The target is a MoaD/ThiS family protein from Anaerolineae.

Target sequence: MNVNIEFTGVSRVLTGQPGCSLTLNPGDTIREVIIALGKQYPALIGDIITKDGKNLVATNVFSLNGKKILHESDLQFQPADGDKLILLSLLAGG

Starting minibinder: GLTVMETVNLIQEFFRGLKAEPGRAFTREHAQEAIRAILKFVEKNEDDGLTAAQLRNFLRRDYPKVKAKVEASANQ

Predicted starting complex, target first:
């Protein structure tokens, strides 16, 4: 299963990329996406991803396919193959 | 109702305005708490077609109450 990540703002600067594709196992959730991103892009830890690597810092969210904001209650949501997660900062450059 | 990007843009504009206010001690921790409250409001209302007017009213009316409460605690 492949999920596409779009980086915006500080996350785009920190990763040096406009986005990436993640290969996930069946049943992987948004939490596994966050863990995978922190492993692949350690520069996200601290500002974008929490120090334990398991959550977004509260000022950051994913949008799913540009259609909904994923909330903290959605960490167990299982993305589908080909889903797009856009990583956004609510503080804009902060 | 608002799109995702319209919602994000309104929240970003709100915080940009707060950062520009002189004499405000506004930490990243205060911003995190405020964003949690704002996102709770968004989560409660988005399925019912959250409007720009509703979000602006929350930010004008209800965020100042949250901000004042946090500042009062910081002065303890």

All structures and outcomes described here are computational predictions, not measurements.

The first design made two mutations in the binder's first helix, valine 4 to asparagine and glutamine 12 to serine. Val4 lay against the target's Gly66, Lys67, Lys68 and Ile69, while Gln12 hydrogen-bonded to the backbone of Ser89 and touched Leu90 and Ala92. The design ranked far below the starting binder, which remained the current lead. No reliable binding mode emerged. Lost hydrophobic packing at position 4, lost reach at position 12, or both could have been responsible.

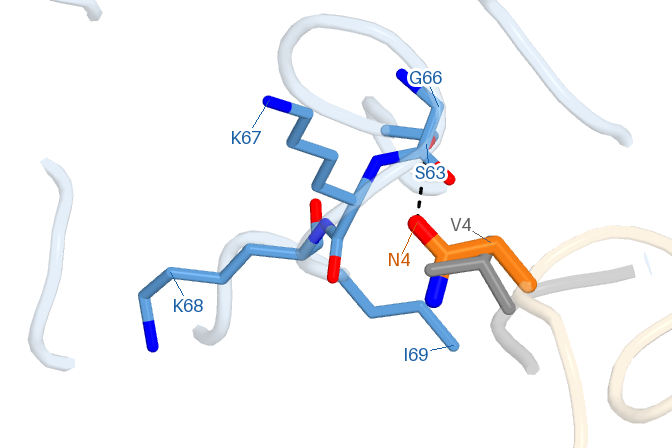
Valine 4 to asparagine near target Ser63 and Gly66 to Ile69, with the old side chain gray, the new one orange and the target's residues blue. The close-ups each come from a single predicted structure, whose polar contacts are dashed; the text goes by what most predictions agree on, which may be fewer bonds.

In the second helix, glutamate 43 to serine replaced a side chain that rested on the target's His71 and hydrogen-bonded to Ser73. This was expected to reduce affinity. Serine still touched His71 but was probably too short to cover it as well or to reach Ser73.

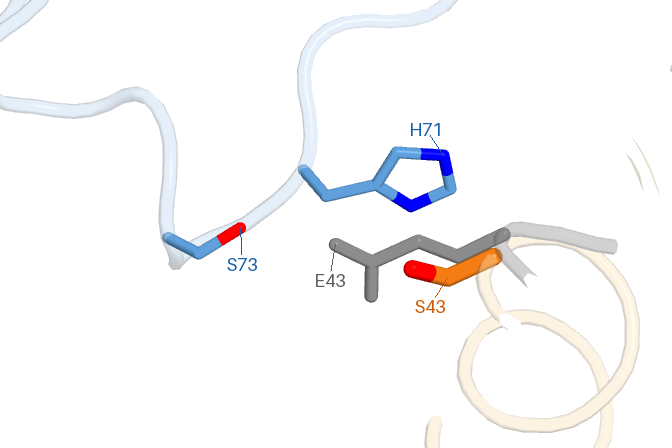
Glutamate 43 to serine, with target His71 and Ser73.

Methionine 5 to glutamine and phenylalanine 15 to leucine came next, both in the first helix, where they touched the target's Leu88 and Leu91, respectively. The ranking hardly moved, and the current lead stayed. Gln5 had no stable partner, while Leu15 met both Leu90 and Leu91. An aliphatic side chain could apparently stand in for the ring, though a gain there might have masked a loss at position 5.

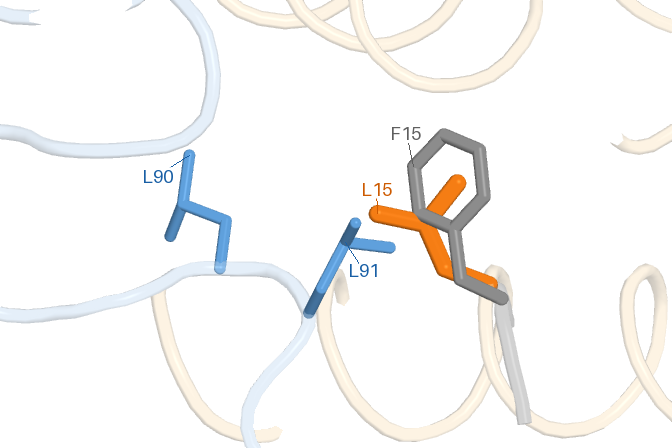
Phenylalanine 15 to leucine, with target Leu90 and Leu91.

Another design combined alanine 31 to valine with leucine 39 to histidine in the second helix. Ala31 sat against the target's Leu91, and Leu39 against Leu90. The modelled interface deteriorated sharply. Val31 kept its partner, and His39 retained Leu90 while adding a hydrogen bond to His71, so the contacts alone did not explain the drop. Crowding by the branched valine or the cost of burying a polar ring might have contributed.

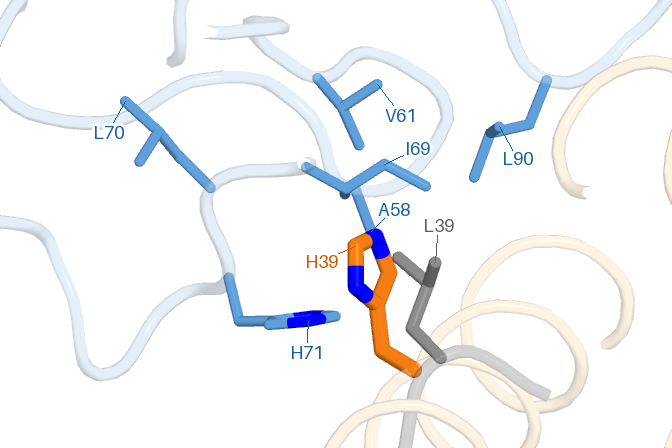
Leucine 39 to histidine among target Ala58, Val61, Ile69, Leu70, His71 and Leu90.

Methionine 5 to isoleucine was then paired with glutamate 43 to serine, altering the residues that met the target's Leu88 and its His71 and Ser73. A weaker binder was predicted. Ile5 did not hold on to Leu88, and Ser43 again kept only His71. Since the serine had been unfavorable alone, there was no need to blame the isoleucine.

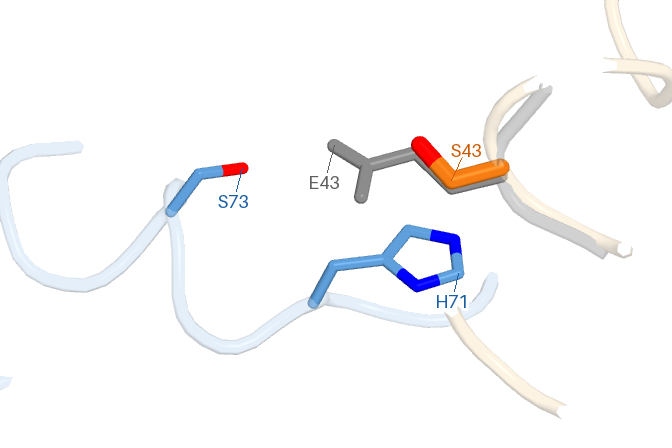
Glutamate 43 to serine beside target His71 and Ser73.

Valine 42 to phenylalanine enlarged a second-helix residue that leaned on the target's His71. This design ranked lower. The ring reached Ile69 as well as His71, but the extra contact did not pay, perhaps because the space suited a compact side chain.

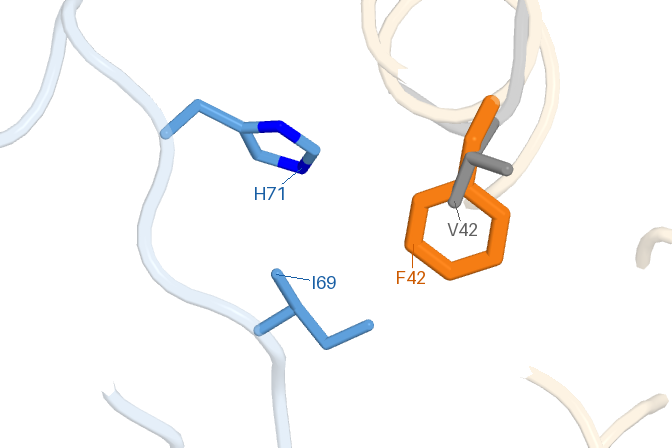
Valine 42 to phenylalanine, with target Ile69 and His71.

Isoleucine 11 to tyrosine and arginine 36 to glutamate changed both helices at once. Ile11 contacted the target's Leu90, and Arg36 lay over Ala58. The design was expected to be a much weaker binder and could not be placed on the target with confidence. Tyrosine may have been too bulky beside Leu90, and the charge reversal may have been repelled by the target's nearby Glu72, but neither was tested separately.

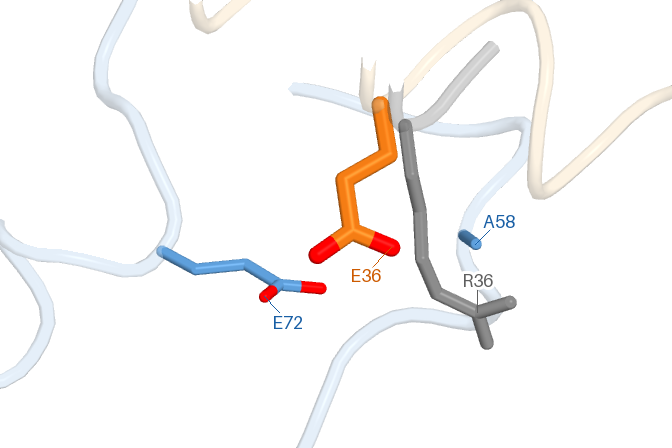
Arginine 36 to glutamate, overlaid on the earlier design's pose, with target Ala58 and Glu72.

Valine 4 to histidine put a polar ring at the position facing the target's Gly66 to Ile69. The modelled interface deteriorated. His4 preserved those contacts and added hydrogen bonds to Ser63 and the Gly66 backbone. Elsewhere, the binder's Val8 gained Ile69 while Met5 lost Leu88, suggesting that the larger side chain nudged the helix out of place. New hydrogen bonds were evidently not enough to compensate.

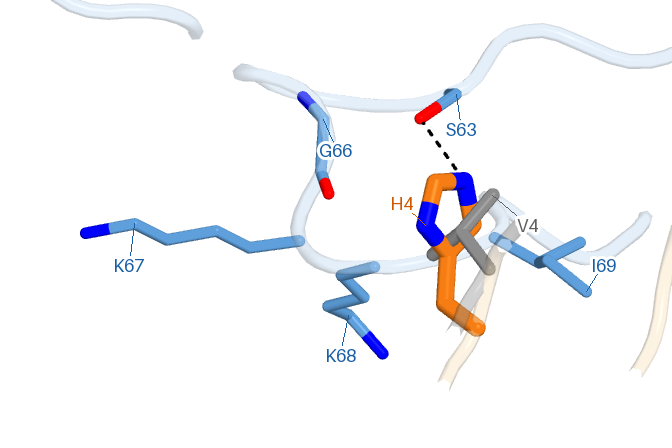
Valine 4 to histidine, with target Ser63 and Gly66 to Ile69.

Methionine 5 to alanine and leucine 39 to valine shortened the side chains touching the target's Leu88 and Leu90. Predicted affinity fell. Ala5 made no lasting contact, and Val39 touched His71 instead of Leu90. Because the Leu88 contact had been lost earlier without a net penalty, position 39 was the likelier cause.

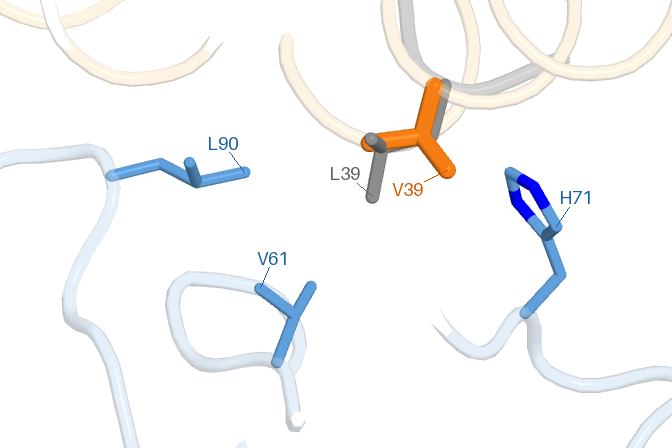
Leucine 39 to valine, with target Val61, His71 and Leu90.

The next pair was glutamine 12 to isoleucine and isoleucine 35 to glutamine. Gln12 supplied the hydrogen bond to the target's Ser89 backbone, and Ile35, in the second helix, nestled against Thr59, Leu90 and Leu91. The design ranked far lower, with no dependable docked structure. Isoleucine could not make that hydrogen bond, and glutamine brought an amide to a largely nonpolar patch; either might have been enough.

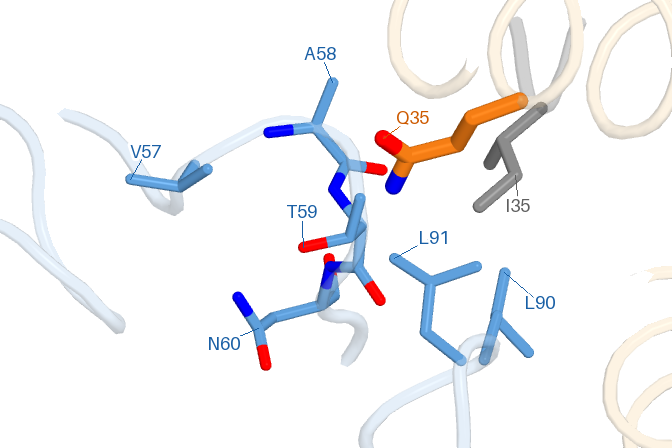
Isoleucine 35 to glutamine, overlaid on the earlier design's pose, with target Val57 to Asn60, Leu90 and Leu91.

Valine 4 to leucine and glutamine 12 to leucine revisited the first-helix contacts with the target's Gly66 to Ile69 and its Ser89, Leu90 and Ala92. A large loss of affinity was predicted. Leu4 added Ser63 and Leu12 added Leu91, but the Ser89 hydrogen bond vanished, and the binder's Met5, Thr7 and Ile11 all lost their partners. The helix as a whole seemed to sit less well.

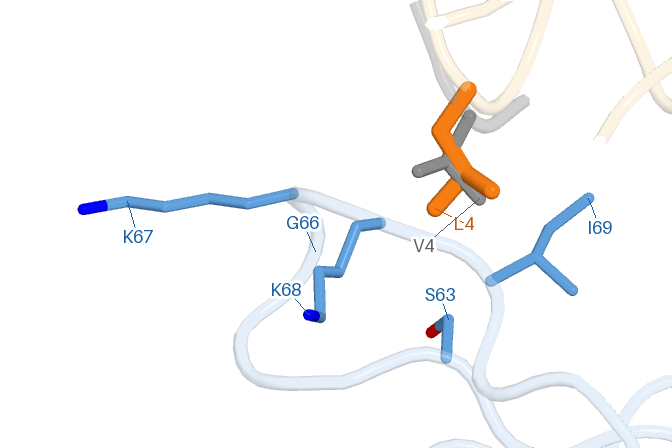
Valine 4 to leucine, with target Ser63 and Gly66 to Ile69.

In the second helix, arginine 28 to glutamine was combined with glutamate 43 to leucine. Arg28 only grazed the target's Asp47, while Glu43 engaged His71 and Ser73. The design ranked about level with the current lead and was not kept. Gln28 brushed Val57, Thr59 and Leu91, and Leu43 held His71 without the Ser73 bond. The binder's Thr7 lost Ile69 and its Glu46 lost a hydrogen bond to His71, but Arg36 gained a salt bridge to the target's Glu72. That bridge, or leucine's greater bulk compared with serine, may have offset the losses.

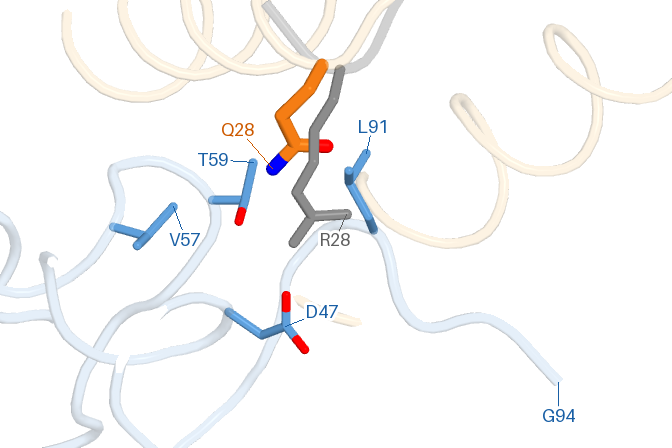
Arginine 28 to glutamine, with target Asp47, Val57, Thr59, Leu91 and Gly94.

Glutamine 32 to glutamate was tried with tyrosine 63 to histidine. Gln32, in the second helix, lay against the target's Val57 and Ala58; Tyr63, in the third, had no consistent contact. The modelled interface improved, and this design became the current lead. Glu32 kept the same partners and His63 gained none, so the mutated residues' contacts offered no explanation. An electrostatic effect or a change within the binder's fold was possible.

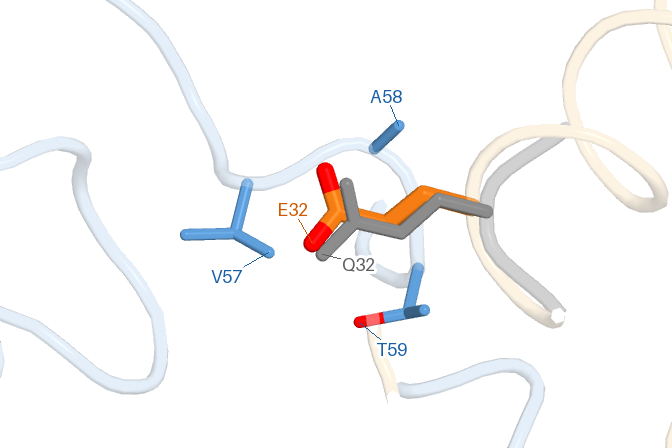
Glutamine 32 to glutamate, with target Val57, Ala58 and Thr59.

On this new background, isoleucine 35 to alanine trimmed the side chain that met the target's Thr59, Leu90 and Leu91. The design ranked far lower and had no well-defined position on the target. In this sequence, the remaining contacts apparently could not make up for the lost packing.

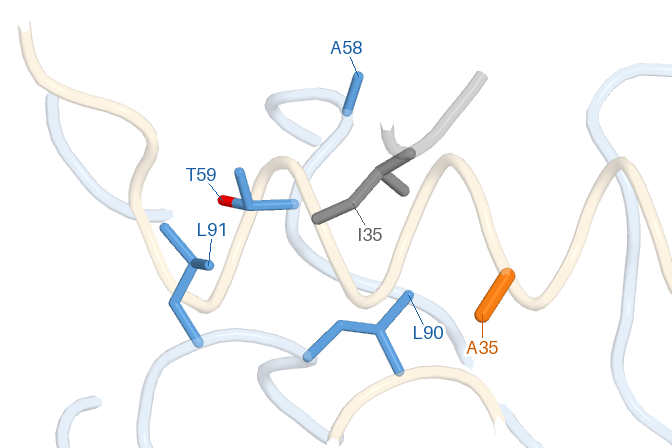
Isoleucine 35 to alanine, overlaid on the earlier design's pose, with target Ala58, Thr59, Leu90 and Leu91.

Lysine 19 to arginine altered a first-helix residue that only skimmed the target's Leu91. Expected affinity was essentially unchanged, and the lysine stayed. Arg19 hydrogen-bonded to the Leu91 backbone, but a bond at the exposed rim, competing with water, was probably worth little.

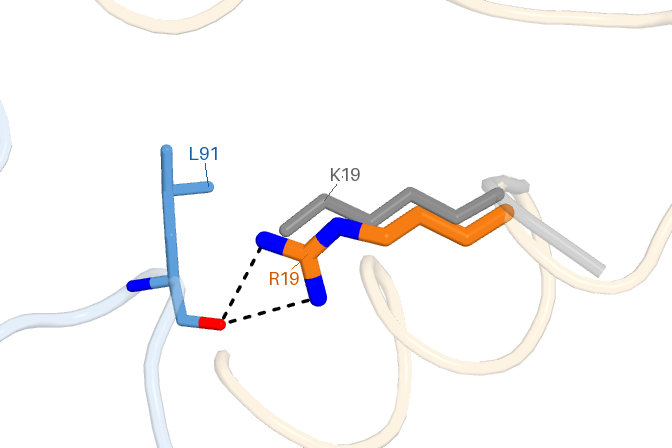
Lysine 19 to arginine, with target Leu91.

Isoleucine 35 to glutamate placed a charge against the target's Thr59, Leu90 and Leu91, where the isoleucine had packed. A much weaker binder was predicted. Glu35 hydrogen-bonded to the Thr59 backbone and kept Leu90 but lost Leu91. The binder's Arg28 also lost a hydrogen bond to the Gly46 backbone, and Arg36 left Ala58. Stripping water from a carboxylate here likely cost more than the new bond returned.

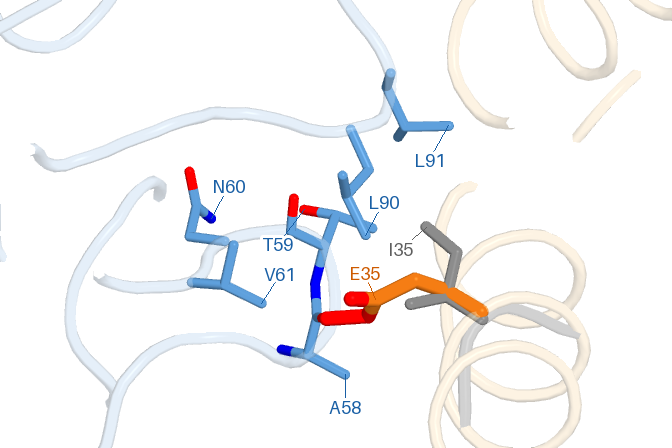
Isoleucine 35 to glutamate, with target Ala58 to Val61, Leu90 and Leu91.

Glutamine 12 to arginine and proline 22 to phenylalanine both fell in the first helix. In the current lead, Gln12 bonded to the target's Ser89 backbone and touched Leu90, while Pro22 had no regular partner. The pair was expected to enhance affinity and was carried forward. Arg12 hydrogen-bonded to the backbones of both Ser89 and Ala92 and lay along Leu90 and Ala92, whereas Phe22 stayed clear of the interface. Arginine's long stem and hydrogen-bond donors made it the more plausible source of the gain, though it was not tested alone.

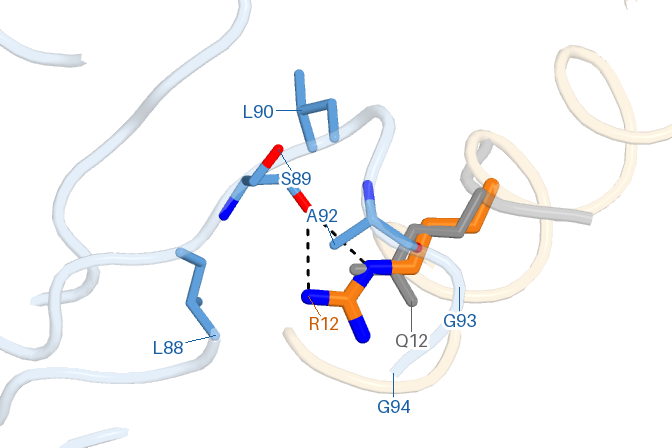
Glutamine 12 to arginine, with target Leu88, Ser89, Leu90 and Ala92 to Gly94.

Isoleucine 35 to alanine was then tried with Arg12 and Phe22 in place, again shortening the contact with the target's Thr59, Leu90 and Leu91. This time the design ranked higher and became the current lead. Ala35 touched only Thr59, but the binder's Phe15 gained Leu90 and its Leu39 gained Val61. Perhaps Arg12 now secured the target's tail well enough for the helices to settle into the vacated space. The same mutation had given opposite results in closely related sequences.

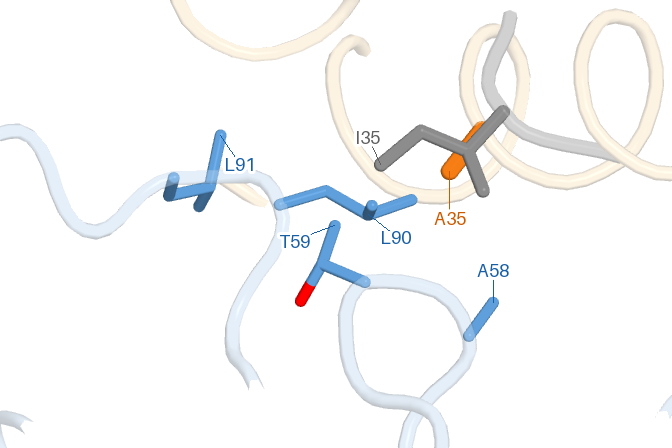
Isoleucine 35 to alanine, with target Ala58, Thr59, Leu90 and Leu91.

That design was the best overall, ranking far above the start with a confidently modelled interface. It carried Arg12, Phe22, Glu32, Ala35 and His63.

Final sequence: GLTVMETVNLIREFFRGLKAEFGRAFTREHAEEAARAILKFVEKNEDDGLTAAQLRNFLRRDHPKVKAKVEASANQ

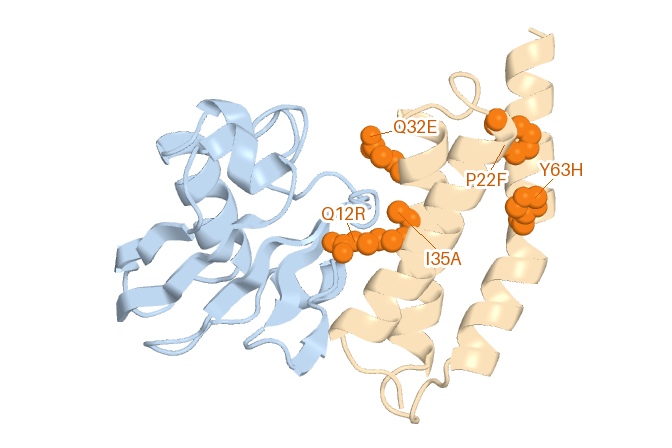
The final complex, with the target pale blue, the binder pale orange and side chains that differ from the start as orange spheres.

The predictions favor a binder that surrounds the target's Leu90 and Leu91 with nonpolar side chains, here Val8, Ile11, Phe15, Ala31 and Leu39, while a long donor at position 12, preferably arginine, bonds to the neighboring backbone. Position 35 appears to need a nonpolar residue, with alanine favored only alongside Arg12 and Phe22. Compact valines suit position 4, against the target's Lys67 to Ile69, and position 42, against His71, which the binder's Glu43 and Glu46 also engage. Glu32 and His63 were favored as a pair, while positions 5 and 19 seem more forgiving. The models argue against extra bulk at 4 or 42, serine at 43, short or purely hydrophobic residues at 12, and polar groups at 35 or 39, even when these add a hydrogen bond.